Engineer: The target is a bacterial CheW-like domain-containing protein: MTSPVWPYVVFRVEGQRYALHLLQVERVISMVAISTLPKTPPVVAGVINYRGSIVPVLDLRPRFGLRHREFGLTDHLLLVRTTRRMLALPVDEVLGVNEISVDNLLTPSAILPGVGYVTGIVALADGLLFIHDLEALLSMDEERRLAEAMDDTDVHE

The starting design is an 89-residue minibinder: MTKKEKVALIFAGLDLMDNFPEFEDEEELEEFIEELVEEAKKEGVDPELVRKFLEELGEYLEEVYEENGGYASFQDFSKFYNKFEKREQ

Co-folded model of the target and the binder:
Amino acid sequence: MTSPVWPYVVFRVEGQRYALHLLQVERVISMVAISTLPKTPPVVAGVINYRGSIVPVLDLRPRFGLRHREFGLTDHLLLVRTTRRMLALPVDEVLGVNEISVDNLLTPSAILPGVGYVTGIVALADGLLFIHDLEALLSMDEERRLAEAMDDTDVHE
Amino acid sequence: MTKKEKVALIFAGLDLMDNFPEFEDEEELEEFIEELVEEAKKEGVDPELVRKFLEELGEYLEEVYEENGGYASFQDFSKFYNKFEKREQ
Repeated sequence: MTSPVWPYVVFRVEGQRYALHLLQVERVISMVAISTLPKTPPVVAGVINYRGSIVPVLDLRPRFGLRHREFGLTDHLLLVRTTRRMLALPVDEVLGVNEISVDNLLTPSAILPGVGYVTGIVALADGLLFIHDLEALLSMDEERRLAEAMDDTDVHE
Repeated sequence: MTKKEKVALIFAGLDLMDNFPEFEDEEELEEFIEELVEEAKKEGVDPELVRKFLEELGEYLEEVYEENGGYASFQDFSKFYNKFEKREQ
């Protein structure tokens, strides 16, 4: 019996490759202007208007141990869905869709748990590919704060 | 390296990197490394392989922190891991 394979969207931030399940990714678009949203947690860089909906933008760099960097016109936005909301993730580039076999996926154990927001790693010949838990990008408190800030701005004209 | 060995090195290494700024001295670092080595041993991984990796990682992180102004990234870890893995082949 062969191991299942799953499609992942592979992207790069500051030279390191990351991946998300394809089913969590709605679309990739070019960077657009990000509007500020008051009272959001620091991880939220602002919001965009995507097809009439207000979508929060998360700055992944601090989560990945990276210094803050201004987003540029050559960046891309990865539009993703969590169980709670759609989010936009600025990334340096999207590399494509790769199928990953569960046999090649390295996962933490109860004894060696690693870090909580990385659900798995693939050791490729040219480096590591980090698989992130999209649902863990915001803490429960951050999610609550974002929801409150979104409600304050959810005004129909 | 086997899958078990890769798991042990990668996830013990990430744990070490996550805690690295919290160590007050070399003794705390060495104690943390030995705890991770014992955990990997329970998973059936050669403790000497894990110790070698983690000690070298600690030296590497010290250099990275000094060069980068107090931060290490997943890219830094991935570069270290890839270099170590190729050497051990």

How does it sit?

Analyst: Binder helix 1 lies against the target loop around L106 and P108 and the strand residues I121 and F130. Helix 2 meets target S109 and I111, while helix 4 covers a hydrophobic patch including target Y18, L128 and F130. All structures and binding effects here are computed estimates, untested by experiment.

Engineer: The first mutant has A to Y at position 12 and S to N at position 78. What happens?

Analyst: Binder A12 grazes target L112, and binder S78 rests on target L128 and hydrogen-bonds to its backbone. The pair is predicted to be severely damaging. No reliable binding pose emerges. Tyrosine may be too bulky, but either mutation could be responsible.

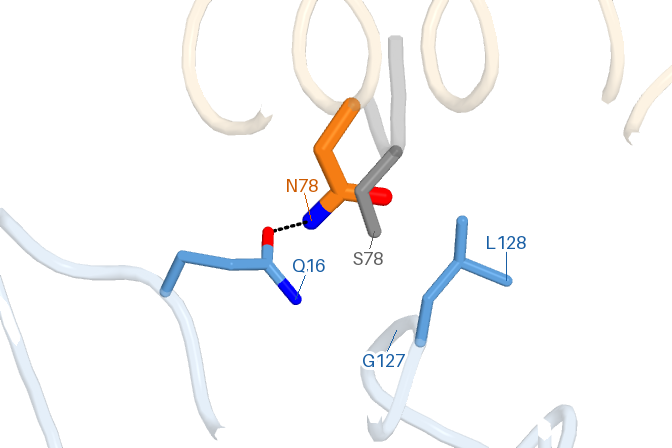
S to N at position 78 near target Q16, G127 and L128, with the old side chain gray, the new one orange and the target blue. In every panel, a dashed line is a polar contact in that particular model; some don't hold up in repeat predictions, and the text doesn't count them.

Engineer: What about G to S at position 69 with Y to F at position 71?

Analyst: In this binder loop, G69 has no stable partner and Y71 only brushes target G65. Predicted affinity is essentially unchanged, so the starting design remains the incumbent. Serine adds a hydrogen bond to target R67, and phenylalanine still skims G65. The new bond may merely replace one with water.

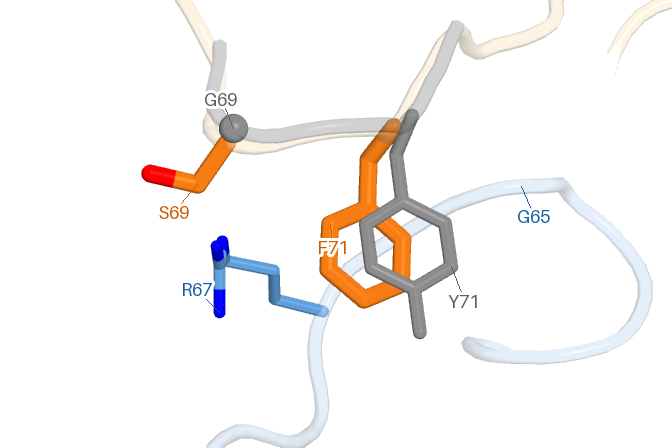
Y to F at position 71 and G to S at position 69, beside target G65 and R67.

Engineer: And F to L at position 11 with E to Y at position 43?

Analyst: Binder F11 nestles among target L106, T107, P108, L112, G114 and I121. Binder E43 hydrogen-bonds to target S109 and touches I111. This mutant underperforms badly in silico, and its placement is uncertain. Leucine may fill the ring's space poorly, though changing the glutamate could also matter.

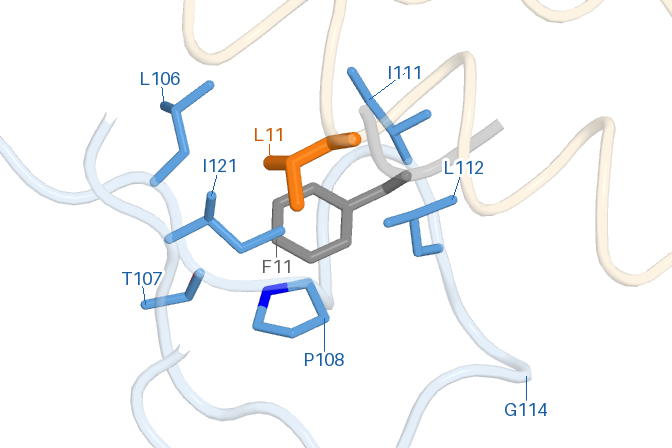
F to L at position 11, among target L106, P108, L112 and I121.

Engineer: How do K to R at position 3 and I to T at position 10 fare?

Analyst: Binder K3 hydrogen-bonds to the backbone of target L105 and leans on L106, while binder I10 meets target I121. The calculation strongly disfavors the pair and settles on no pose. Threonine, smaller and more polar, plausibly suits that hydrophobic contact poorly.

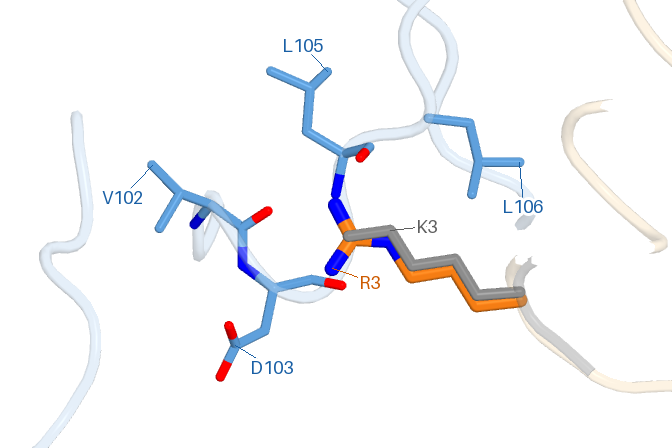
K to R at position 3, overlaid on the incumbent's pose near target L105 and L106.

Engineer: Take S to W at position 73 and F to I at position 77.

Analyst: Binder S73 lightly touches target F64, G65 and L66, and binder F77 sits on target L128. The pair is predicted to be tolerated, without displacing the incumbent. Tryptophan contacts target F64 and V115, with a backbone-to-backbone hydrogen bond to F64, and isoleucine meets target F130. Other contacts come and go, with binder L14 leaving target F130, so gains and losses may cancel.

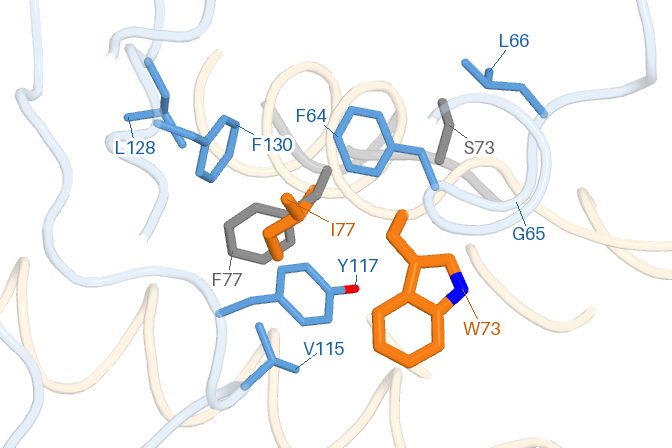
S to W at position 73 and F to I at position 77, with target F64, V115, L128 and F130.

Engineer: What about S to F at position 73 with N to Y at position 82?

Analyst: Both original contacts are faint, the serine's with target F64 through L66 and the asparagine's with target L124 through G127. Predicted affinity is lower. Yet phenylalanine lies against target G65 through R67, and tyrosine covers target A125 through G127, hydrogen-bonding to the A125 backbone. Binder Q75 loses target G15, but the contacts don't clearly explain the decline.

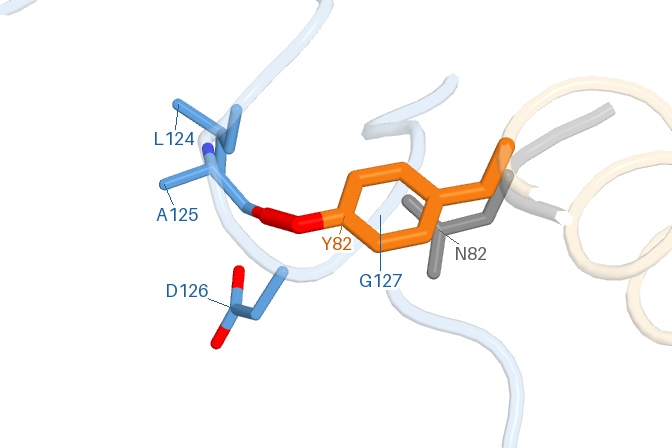
N to Y at position 82, beside target L124 through G127.

Engineer: And F to W at position 11 with L to I at position 36?

Analyst: Binder F11 fits between the target loop and I121, while binder L36 scarcely reaches target L112. The mutant is computed to be unfavorable, with no dependable pose. The larger ring may not match the site's shape.

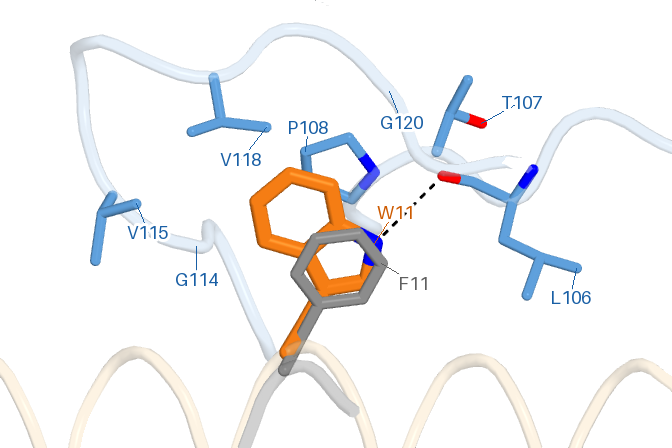
F to W at position 11, near target L106, P108, V115 and V118.

Engineer: How about I to L at position 10 with E to R at position 39?

Analyst: Binder I10 touches target I121, and binder E39 touches target I111. This mutant far outperforms the start in silico and becomes the incumbent. Leucine spans target I121 and L128, and arginine lies along target I111 and L112. Binder D15 gains target G114, while binder K3 loses its bond to target L105. Leucine's different branching and arginine's length may improve packing, but their contributions can't be separated.

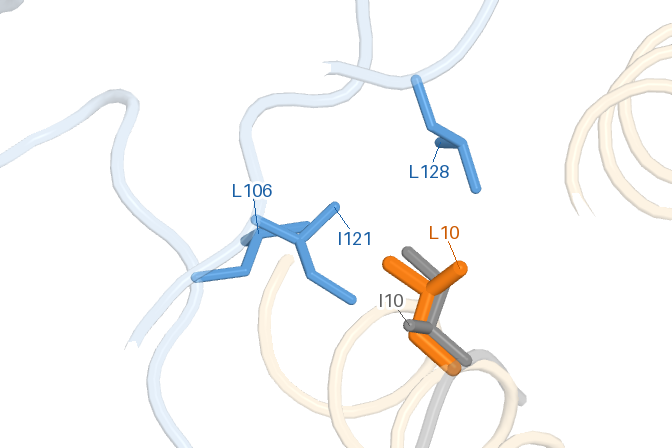
I to L at position 10, with target L106, I121 and L128.

Engineer: On that background, what do F to M at position 74 and Y to W at position 81 do?

Analyst: Binder F74 contacts target Y18, F64, Y117, V118, F130 and H132, and binder Y81 rests on target L128. The pair is predicted to be advantageous, so both join the incumbent. Methionine keeps only target Y18 and F130, tryptophan keeps L128, and binder Q75 gains a hydrogen bond to the backbone of target G15. A flexible methionine may let helix 4 settle better, or tryptophan may cover its partner more fully.

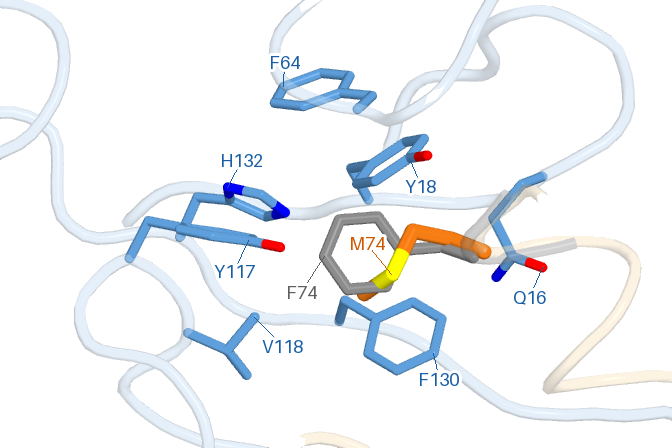
F to M at position 74, among target Y18, F64, Y117 and F130.

Engineer: What follows from F to M at position 11 and L to Q at position 36?

Analyst: Binder F11 now touches target L106 through P108, G114, G120 and I121, and binder L36 still grazes target L112. Predicted affinity is much lower, and the pose is unresolved. The site may need a flat ring, or polar glutamine may disturb the binder's own packing.

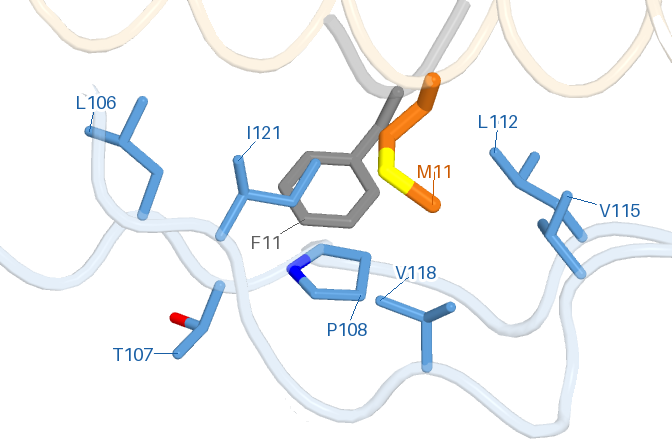
F to M at position 11, near target L106, P108 and I121.

Engineer: And L to F at position 10 with N to S at position 82?

Analyst: Binder L10 bridges target I121 and L128, whereas binder N82 hardly meets target D126 and G127. The mutant is strongly disfavored by the calculation and can't be placed reliably. Crowding by the rigid ring seems the likelier cause, since the asparagine makes so little contact.

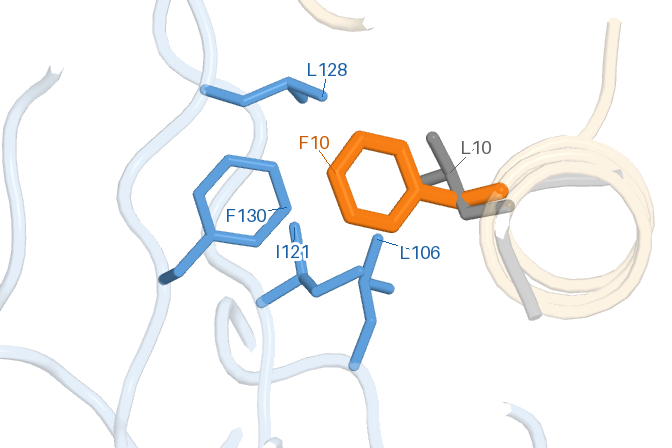
L to F at position 10, overlaid on the incumbent's pose near target I121 and L128.

Engineer: Consider F to Q at position 11 and M to L at position 74.

Analyst: Binder F11 sits against the target loop and I121, and binder M74 against target Y18 and F130. The pair is computed to be highly unfavorable. The binder shifts, with glutamine just brushing target L106 and leucine meeting target V115, V118, I121 and F130. Binder K3 loses target D103 and L106. Losing the ring plausibly loosens helix 1, despite new contacts elsewhere.

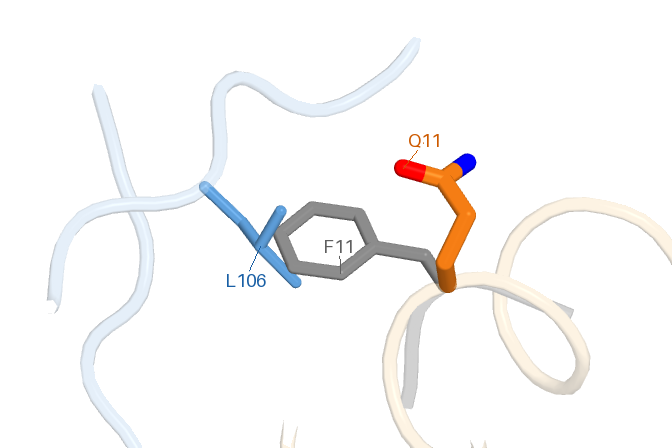
F to Q at position 11 near target L106, with the old binder overlaid on the new pose.

Engineer: What about A to M at position 12 and Y to W at position 71?

Analyst: Binder A12 skims target L112, and binder Y71 now rests on target R67. This mutant underperforms by a wide margin in silico. Methionine settles against target L112 as binder R39 loses it, and tryptophan only grazes target G65. Methionine may displace the arginine, though losing the tyrosine's contact could also cost.

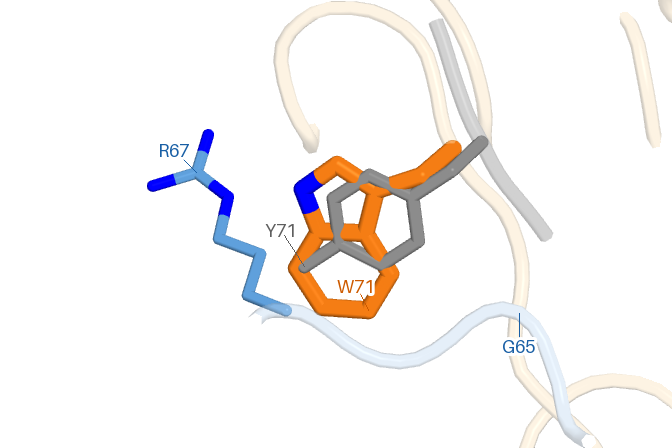
Y to W at position 71, beside target G65 and R67.

Engineer: And F to E at position 11 with L to Y at position 14?

Analyst: Binder F11 lies against the target loop around P108, and binder L14 meets target V115, V118 and F130. The pair is predicted to be very damaging, leaving no credible pose. Burying a charge is probably costly, and tyrosine may crowd the neighboring patch.

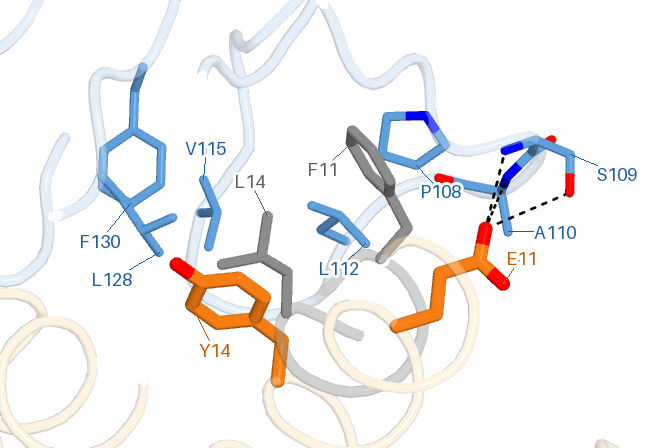
F to E at position 11 and L to Y at position 14, near target P108, V115 and F130.

Engineer: How do V to Y at position 7 and R to W at position 39 compare?

Analyst: Binder V7 touches target L106, and binder R39 runs along target I111 and L112. Predicted affinity is far lower, with no trustworthy placement. Either bulky ring might obstruct the target loop.

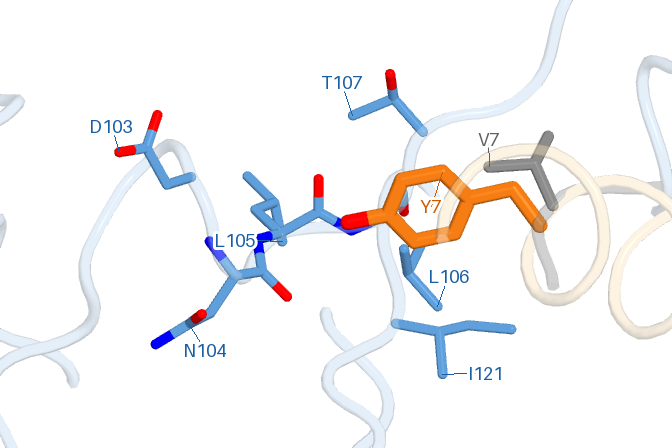
V to Y at position 7, overlaid on the incumbent's pose near target L105, L106 and T107.

Engineer: What of L to E at position 10 and E to L at position 43?

Analyst: Binder L10 contacts target I121 and L128, and binder E43 contacts target I111. The calculation heavily disfavors this mutant, and its binding geometry is uncertain. A carboxylate between hydrophobic side chains is a likely liability, though its effect isn't isolated.

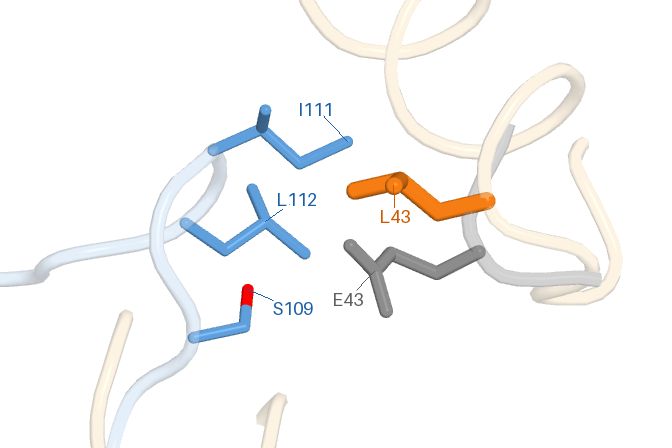
E to L at position 43, overlaid on the incumbent's pose near target S109, I111 and L112.

Engineer: And F to L at position 77 with S to N at position 78?

Analyst: Binder F77 covers target L128 and F130, and binder S78 hydrogen-bonds to the target L128 backbone. The pair is predicted to be tolerated, with no clear gain, so the incumbent stays. Leucine keeps target F130, while asparagine preserves the backbone bond and adds a hydrogen bond to target Q16. That casts suspicion on the first mutant's tyrosine at position 12, although the backgrounds differ.

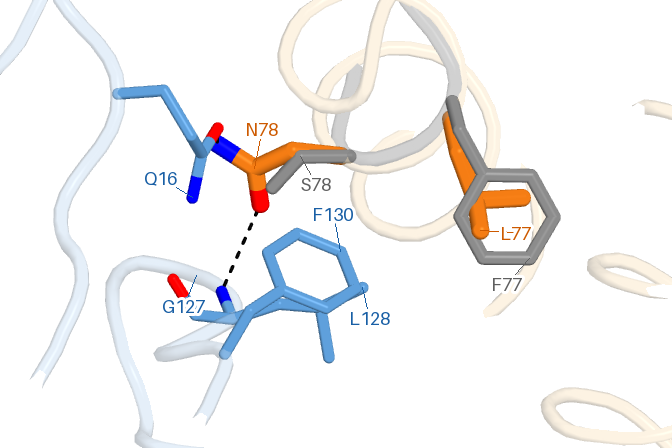
S to N at position 78 and F to L at position 77, with target Q16, L128 and F130.

Engineer: Which design is best overall?

Analyst: The predictions favor this sequence: MTKKEKVALLFAGLDLMDNFPEFEDEEELEEFIEELVERAKKEGVDPELVRKFLEELGEYLEEVYEENGGYASMQDFSKFWNKFEKREQ

It carries I to L at position 10, E to R at position 39, F to M at position 74 and Y to W at position 81. It far outperforms the start in silico, with a confidently modeled interface.

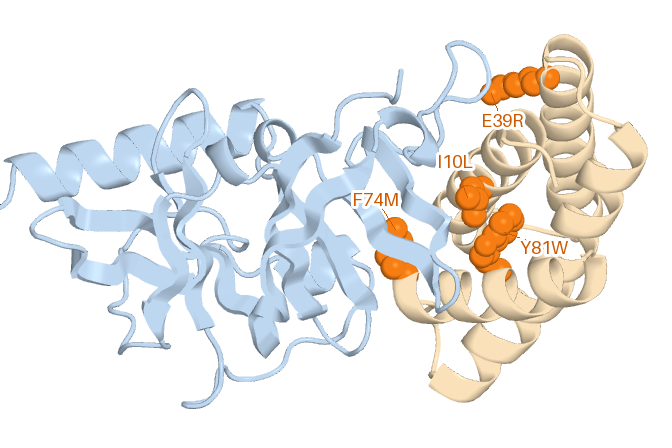
The final complex, with the target pale blue, the binder pale orange and side chains that differ from the start as orange spheres.

Engineer: So what does this target want from a binder?

Analyst: The predictions favor closely fitted hydrophobic side chains on helices 1 and 4, though paired mutations make each preference an inference. On helix 1, that means leucine at 10 against target I121 and L128, phenylalanine at 11 against the target loop, and aliphatic residues at 7 and 14. On helix 2, arginine's long side chain at 39 suits target I111 and L112.

On helix 4, they favor methionine at 74 against target Y18 and F130, together with tryptophan at 81 on target L128. Position 77 accepts several hydrophobic residues, and 78 suits a small polar one that bonds to the target L128 backbone. They argue against replacing binder F11, putting polar or aromatic residues at 10, and adding bulk at 7, 12 or 14.